Editing a minibinder against a bacterial thioredoxin domain-containing protein

The starting design is a helical minibinder of 93 residues that lays its third and fourth helices, and the loop between them, against a bacterial thioredoxin domain-containing protein.

Target sequence: MSTLRPGSALPVGGAFDLVDHDGRPVTHETFRGAYALVFFGFTHCRVVCPRALGRLSTVLGLLGPDAARMQPLYITVDPERDHPSVMKAFLARWPGFLGLTGSREQIEAAKAAFHVFARRRDDPEDPNGYAVPHTAITYVIDPEGVCVDHFTDALSADEVAERLRTLIARNHRLNASEAGE

Starting binder: SIEALAREVKDRGSDDPEYHRRVWARAGELLKELKAQAERGEVSRSELDDVYRAIMQIGDQILSRVSLEEFFAHVKAYHEAMLQLDDIEDEAQ

A model of the two together, with the target as the first chain:
């Protein structure tokens, strides 16, 4: 449900205007009707991002048919290295994930909308490159574009799956109530 | 230090909202001290990098443990800490 004045504004989430890993323009509206699982990361992240992606893949497996309601989104915080084809190659290991990138300006706007901070730092384990420490939160955006949950590595795949099932059930009840009016 | 605070937060793994609020209050005090040091030319870029990582670690730990009701307040606190650190980095130049 959206309002004419989002002044009671979503605490997290909002507009973005990006390019997916196939080169197609996408916005926050592209994913209406599905649960968007939004995670900010980058392809040179060696541990945290692969762990988070692996856990989300396990969660989708646990959801069974309900996984079709989910659209995992991997938004880069490192657009200078993470071009669409780079994102696509990286995400080949996790089918169903859609990589999003864009200009520096587009990514900064997306980071602001989700209150994500990411900053380039020297990478002690990659003398030829850099690391981009960043917020490691997955945001759950419901089919109406409202941020309704969040999680980090502190939750197991089973715990995340249970939260998502609860949200799906609650959203179904709310939609049925509104339709009955 | 902020790095020591980050280690404490991770090791404790607390779900206590009062503890989380005290952590941000302590981080704010430490950032004020860091700003004073930066104004005197006493802070290196390596130290700022370490502090950035520490603040992000604190944020990740706290945001993983707060309810949706508390979430926005902690995202705001985290974002404000990062903005303060950006200002400190600008002054260190």
């Amino acid at each position: 449900m959206s309002t004419l004045r989002p002044g009671s504004a979503l605490p997290v989430g909002g507009a973005f205007d990006l390019v997916d890993h196939d080169g197609r323009p996408v916005t926050h509206e592209t994913f209406r009707g599905a649960y968007a699982l939004v995670f900010f990361g980058f392809t040179h992240c060696r541990v945290v991002c692969p762990r988070a992606l692996g856990r989300l893949s396990t969660v989708l497996g646990l959801l069974g048919p309900d996984a079709a309601r989910m659209q995992p989104l991997y938004i880069t915080v490192d657009p200078e290295r993470d071009h669409p084809s780079v994102m696509k190659a990286f995400l080949a290991r996790w089918p169903g994930f859609l990589g999003l990138t864009g200009s520096r300006e587009q990514i900064e706007a997306a980071k602001a909308a989700f209150h994500v901070f990411a900053r380039r730092r020297d990478d002690p384990e990659d003398p030829n490159g850099y690391a981009v420490p960043h917020t490691a939160i997955t945001y759950v955006i419901d089919p109406e574009g409202v941020c309704v949950d969040h999680f980090t590595d502190a939750l197991s795949a089973d715990e995340v799956a249970e939260r998502l099932r609860t949200l799906i059930a609650r959203n179904h009840r709310l939609n049925a109530s509104e339709a009955g009016e | 230090s902020i790095e020591a605070l980050a280690r404490e937060v991770k090791d404790r793994g607390s779900d206590d909202p009062e503890y989380h609020r005290r952590v941000w209050a302590r981080a704010g005090e430490l950032l004020k001290e860091l700003k004073a040091q930066a104004e005197r030319g006493e802070v290196s870029r390596s130290e700022l990098d370490d502090v950035y990582r520490a603040i992000m670690q604190i944020g990740d730990q706290i945001l993983s443990r707060v309810s949706l009701e508390e979430f926005f307040a902690h995202v705001k606190a985290y974002h404000e800490a990062m903005l303060q650190l950006d200002d400190i980095e600008d002054e260190a130049q």

At one end of the interface, binder Leu63, Leu68 and Phe71 cover a patch formed by target Ile137, Tyr139, Val148 and His150. The backbones of binder Leu63 and Val66 hydrogen-bond to that histidine, and Phe72 rests on target Pro11. At the other end, binder Met82 lies on target Phe117, Tyr52 lies against target Arg121, and Asp86 forms a salt bridge with target Arg119.

All structures and binding effects here are computed estimates, and none has been checked by experiment. Each design is made from the running best and compared with it. Edited residues are always the binder's, and the partners they touch are the target's.

1. D60G+L63A+F71K+F72W. Asp60 grazes target Thr152, Leu63 and Phe71 share Ile137 and His150, Phe71 also meets Tyr139, and Phe72 sits on Pro11. Predicted affinity falls, so the starting design stays. No convincing pose emerges. Shrinking one hydrophobic side chain and putting a charge in place of another probably spoils the packing over Ile137, though any of the four edits could contribute.

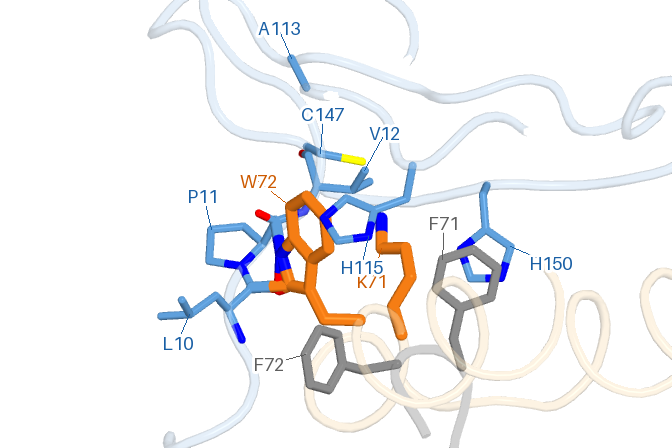
F72W and F71K near target Pro11, Val12, His115 and His150, with old side chains gray, new ones orange and target residues blue. Each close-up shows one of several predicted models, with close polar atoms joined by dashes; a bond that most other predictions lack is treated as absent in the text.

2. S64D+L68F. Ser64 lightly touches target Thr152 and Ala154, while Leu68 lies on Val148 and His150. The pair is predicted to diminish binding and is dropped. The binder finds no reliable placement. Aspartate may be awkward beside Thr152, or the ring may crowd the loop, and this design cannot separate the two.

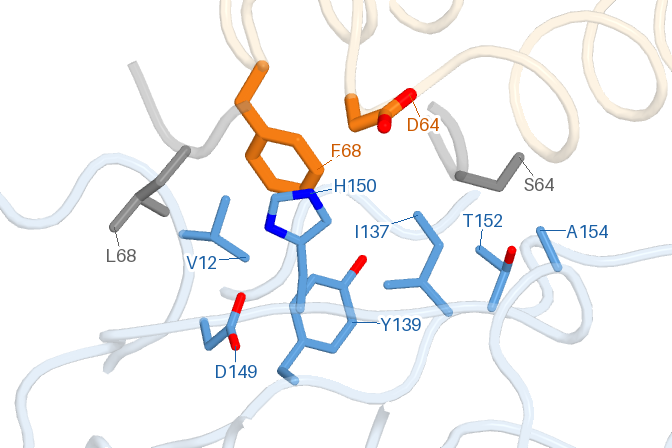
L68F and S64D, overlaid on the earlier pose, near target Val12, His150, Thr152 and Ala154.

3. M56F+V75I. Met56 has no lasting contact with the target, and Val75 only brushes His115. Predicted affinity rises, making this the running best. Phe56 now lies against target Pro133 and His134, and Ile75 reaches both His115 and Ile137. Each seems to fill unused space with hydrophobic surface, so they share the credit.

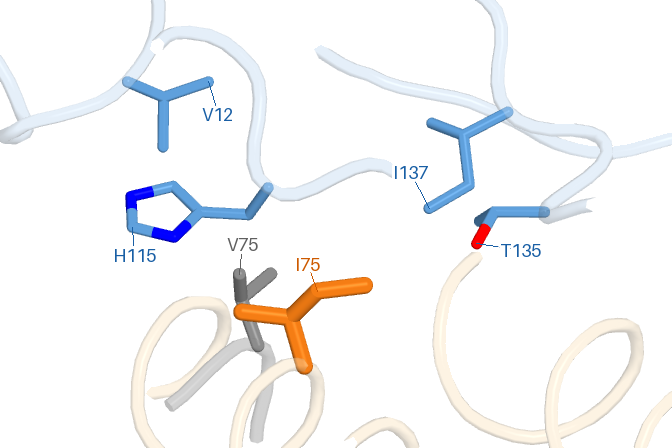
V75I among target Val12, His115, Thr135 and Ile137.

4. F56Q+D60I+L63Y+L68S. In the running best, Phe56 covers target Pro133 and His134, Asp60 makes a backbone hydrogen bond to Thr152, Leu63 meets Ile137 and His150, and Leu68 covers Val148 and His150. These edits lower predicted affinity and are not kept. Tyr63 holds the old contacts and adds Thr135, and binder His79 picks up His115. However, Gln56 and Ile60 hardly reach their partners, and Ser68 just skims Ser8 and Leu10. The lost packing likely outweighs the additions.

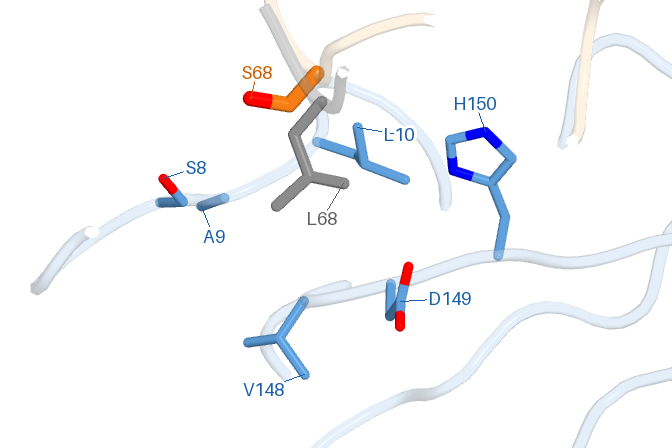
L68S with target Ser8, Leu10, Val148 and His150.

5. V66L+F71Q. Val66 is in marginal contact with target His150, whereas Phe71 nestles among Val12, Ile137, Tyr139 and His150. Predicted affinity falls sharply, and design 3 remains the running best. There is no dependable pose to inspect. The likelier cause is glutamine, a flexible polar side chain that is a poor substitute for a ring in a largely hydrophobic pocket.

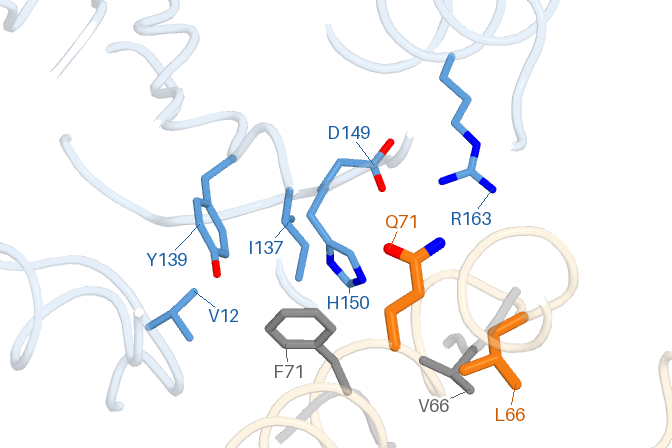
F71Q and V66L near target Val12, Ile137, Tyr139 and His150.

6. D49Y+S64T+H79F+D86W. Asp49 and Asp86 form salt bridges with target Arg121 and Arg119, respectively. Ser64 hydrogen-bonds to Thr152 and Arg163 and touches Leu155, and His79 leans on Phe117. The combination is predicted to diminish binding and is set aside. The binder shifts, with Phe79 adding Thr135 and Trp86 moving to Pro133 and His134. Both salt bridges go, as do the hydrogen bonds at position 64, and binder Phe71 and Leu68 lose Ile137 and Val148. The added aromatic surface apparently cannot make up for all that.

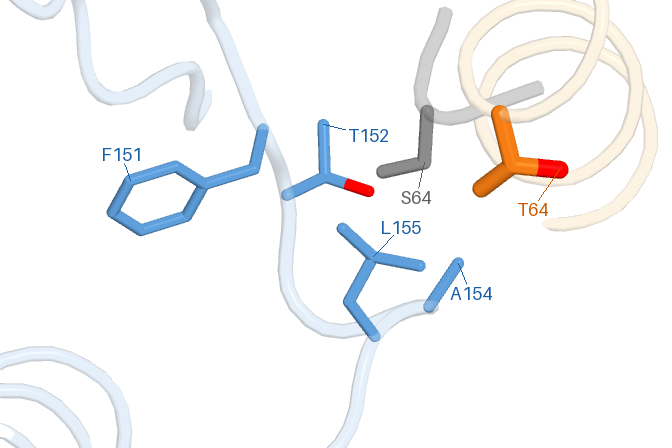
S64T beside target Phe151, Thr152, Ala154 and Leu155.

7. S64P+V66I. Ser64 supplies those hydrogen bonds to target Thr152 and Arg163, and Val66 sits at the edge of His150. Down goes predicted affinity, and neither edit is retained. The modelled placement is uncertain. Proline has no hydroxyl or backbone NH to offer and may distort the end of the third helix, although Ile66 could also be involved.

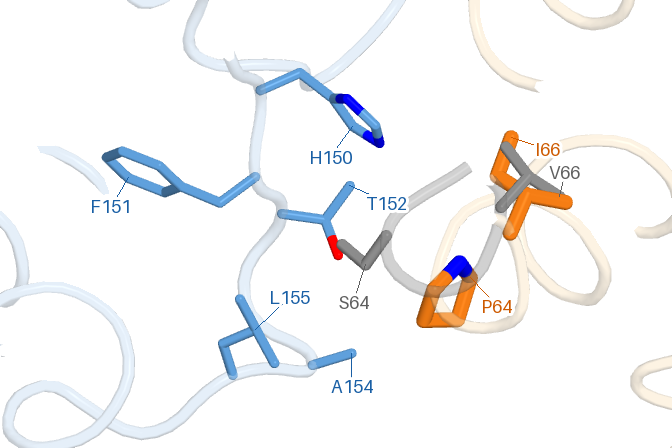
S64P and V66I near target His150, Thr152 and Leu155.

8. L68W+L85Y. Leu68 rests on target Val148 and His150, and Leu85 has no regular partner. Binding is predicted to weaken, leaving design 3 in place. With no trustworthy pose, the cause is open. Tryptophan may be too large for the loop's seat, or Tyr85 may disturb the binder's own packing.

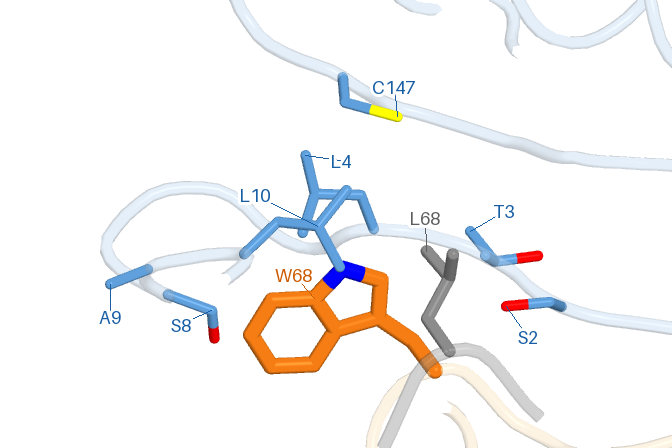
L68W with target Leu4, Ser8, Leu10 and Cys147.

9. F72P+L83K. Phe72 lies across target Pro11 and His115, and Leu83 glances off Phe117. The edits are predicted to boost binding, and this becomes the running best. Neither new residue touches the target consistently, so the contacts do not explain the gain. Proline is often comfortable in a helix's first turn, and lysine suits an exposed surface, so the benefit might lie within the binder.

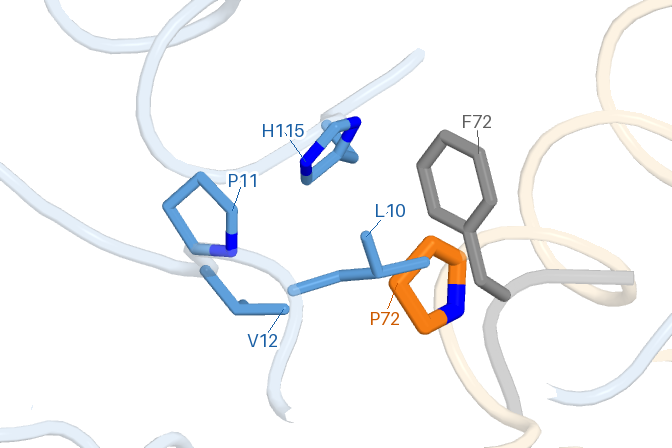
F72P near target Leu10, Pro11, Val12 and His115.

10. F71W+P72L. Phe71 occupies its pocket of target Val12, Ile137, Tyr139 and His150, with Pro72 making no firm contact. Predicted affinity falls, and design 9 stands. Trp71 keeps Val12 and His150 but exchanges Ile137 and Tyr139 for His115. Leu72 meets Pro11 and binder Tyr52 gains Arg119, while Leu68 comes off Val148. The larger ring seems unable to sit where phenylalanine does, and removing the proline may cost something too.

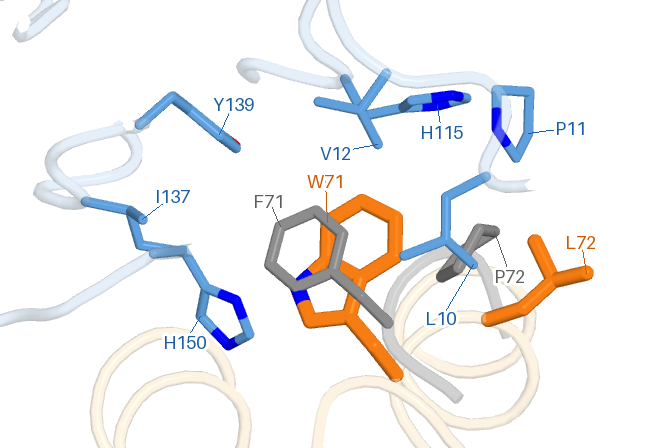
F71W and P72L among target Pro11, Val12, His115, Ile137, Tyr139 and His150.

11. D86S. Asp86 lies against target Arg119 and forms a salt bridge with it. Predicted affinity rises greatly, and this single edit is carried forward. Ser86 hydrogen-bonds to Arg119, including a backbone bond, and also touches Phe117. Elsewhere, binder Arg45 bonds to the backbone of target Asp122, Ile75 contacts Ile137, and Lys76 meets His115. The smaller side chain probably lets the fourth helix settle closer, which here appears to be worth more than the charge pair.

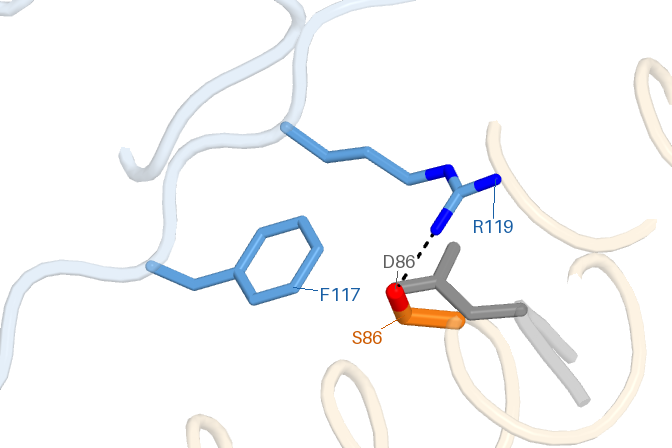
D86S next to target Phe117 and Arg119.

12. W24L+Y52M. Trp24 makes no sustained target contact, while Tyr52 hydrogen-bonds to target Arg119 and lies along Arg121. A large drop in predicted affinity follows, so design 11 is kept. Met52 still touches Arg121 but loses the hydrogen bond, and binder Arg45 lets go of Asp122. Tyrosine's ring and hydroxyl plausibly suit these arginines better, though replacing Trp24 could also loosen the binder's fold.

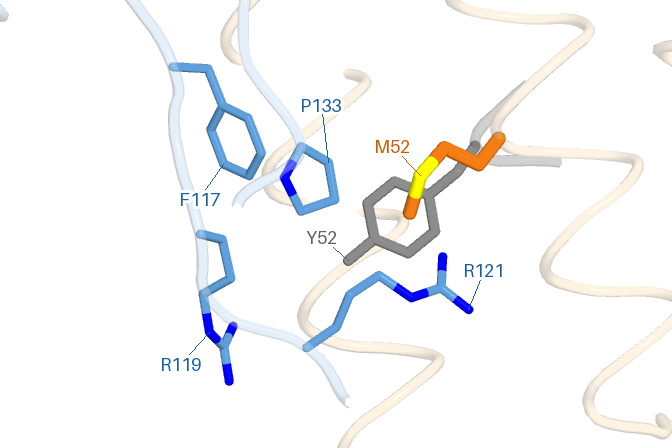
Y52M with target Phe117, Arg119, Arg121 and Pro133.

13. E89A. Glu89 rests against target Arg119 and forms salt bridges with both it and Arg121. This edit is predicted to diminish binding severely and is discarded. Ala89 has no stable partner, and binder Tyr52, Phe56 and Pro72 lose their contacts with Arg119, His134 and Val12, respectively. New hydrogen bonds from binder His79 to the backbone of His115 and Phe117 do not compensate. The glutamate likely anchors this end by holding both arginines.

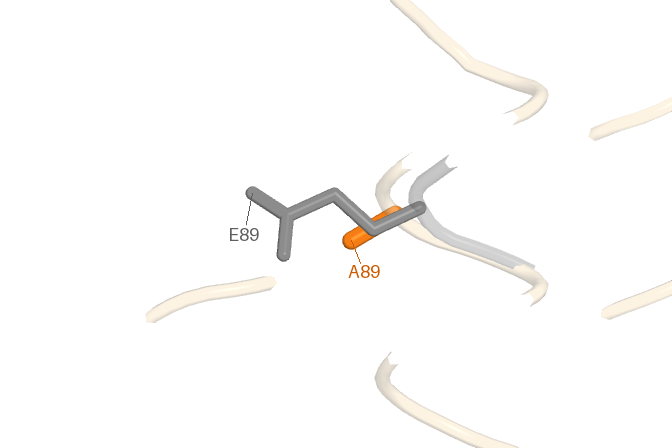
E89A, with the old binder overlaid on the new pose and no target residue near enough to draw.

14. F71E+I75V. Phe71 contacts target Val12, Tyr139 and His150, and Ile75 covers His115 and Ile137. Predicted affinity plunges, and the running best is unchanged. No clear binding arrangement is found. Valine at 75 was compatible with a pose in the starting design, so suspicion falls mainly on the charge placed in the hydrophobic pocket.

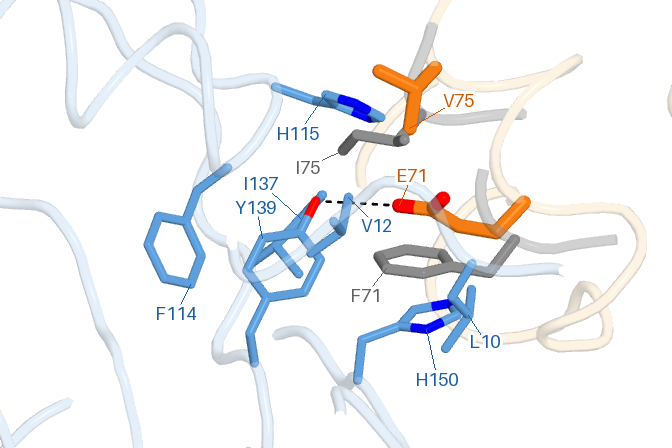
F71E and I75V near target Val12, His115, Ile137, Tyr139 and His150.

15. E29D+L63F+L68F+H79Y. Glu29 has no persistent target contact. Leu63 touches target Ile137 and bonds through its backbone to His150, Leu68 touches Val148, and His79 touches Phe117. Together the edits raise predicted affinity, giving a new running best. Phe63 adds Thr135, Phe68 spreads over Val12 and Cys147 through His150, and Tyr79 spans Ala112 and His115 through Phe117. Asp29 remains uninvolved. The pose shifts, bringing binder Lys83 onto Phe117 at the cost of the Arg45 and Tyr52 hydrogen bonds and Phe56's contact with Pro133. Broader aromatic packing is the probable gain. L68F also appeared in design 2, so that setback may reflect S64D or the different background.

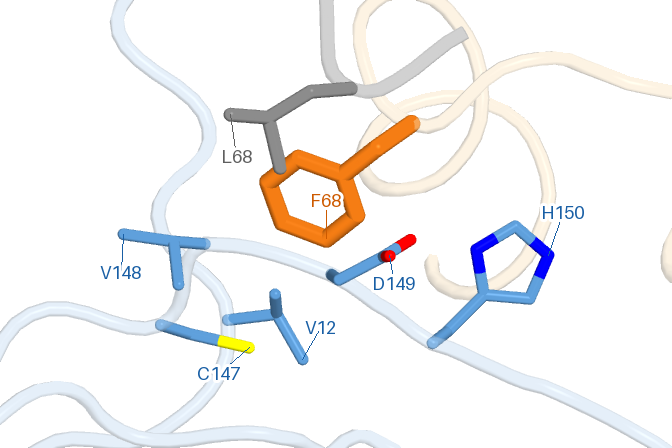
L68F against target Val12, Cys147, Val148, Asp149 and His150.

16. A38V+A81L. Neither alanine is in steady contact with the target. Predicted affinity is essentially unchanged, and design 15 stays. Val38 and Leu81 do not engage the target either, which is presumably why their extra bulk matters so little.

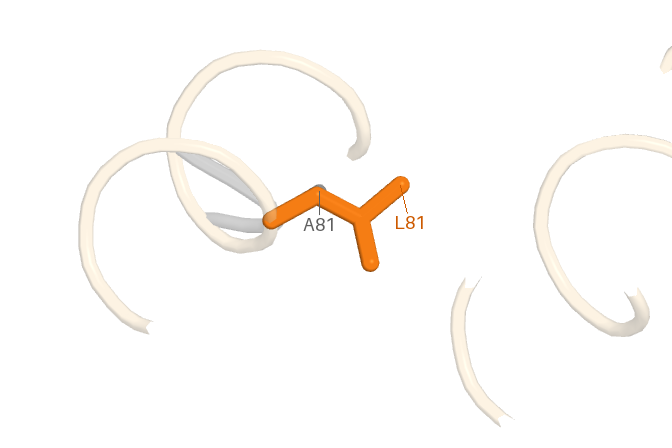
A81L, with no target residue within drawing range.

17. F63Y+F71H. Phe63 covers target Thr135 and Ile137 and makes the backbone bond to His150, while Phe71 meets Ile137, Tyr139 and His150. The pair is predicted to diminish binding greatly and is not adopted. In a shifted pose, His71 hydrogen-bonds to His150 but gives up Ile137 and Tyr139. Tyr63 touches Ile137, His150 and Thr152 without the backbone bond. Binder Ser64 also loses its bond to Thr152, and Phe56, Phe68, Pro72 and Ile75 see changes in their packing. Making both rings more polar seems a poor match for this patch.

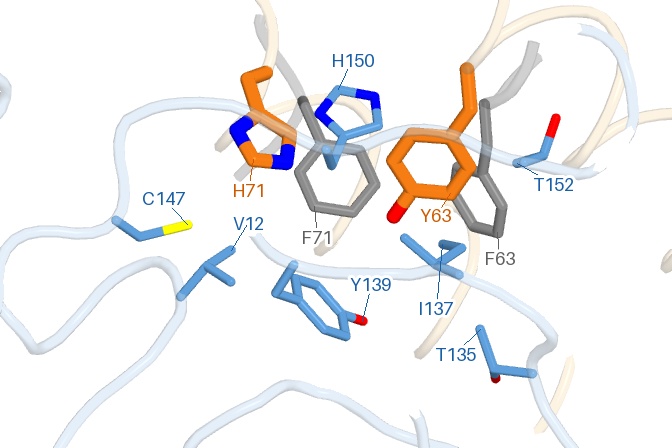
F63Y and F71H among target Thr135, Ile137, Tyr139, His150 and Thr152.

The overall best is design 15, which combines E29D+M56F+L63F+L68F+F72P+V75I+H79Y+L83K+D86S. Its predicted affinity is far above that of the starting design, and its interface is modelled with confidence.

Final binder: SIEALAREVKDRGSDDPEYHRRVWARAGDLLKELKAQAERGEVSRSELDDVYRAIFQIGDQIFSRVSFEEFPAHIKAYYEAMKQLSDIEDEAQ

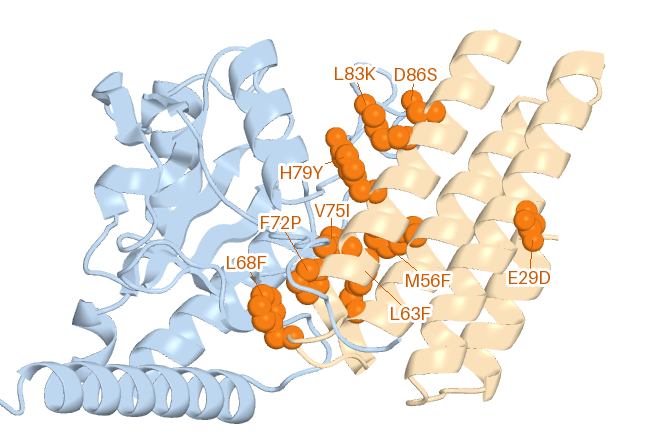
The whole final complex, with the target pale blue, the binder pale orange and side chains that differ from the start as orange spheres.

For this target, the predictions favor hydrophobic cover over its Val12, Ile137, Tyr139, Val148 and His150, supplied by phenylalanines at binder positions 63, 68 and 71. Every design that replaces Phe71 fares worse, although each carries other edits too. Nearby, they favor keeping Ser64 for its hydrogen bond to target Thr152, with proline at 72. Across the middle, they favor Phe56 on target His134 and Thr135, Ile75 on His115, and Tyr79 and Met82 on Phe117, bearing in mind that the edits at 56, 63, 68, 72, 75 and 79 all came in groups.

The clearest evidence concerns target Arg119 and Arg121, where single edits favor a small hydrogen-bonding serine at binder position 86 and an acidic glutamate at 89. Binder Asp49, Tyr52 and Asp90 complete that end. The predictions argue against removing the charge at 89, putting polar, charged or larger side chains at 71, or replacing Ser64, and they show little benefit from adding bulk away from the interface.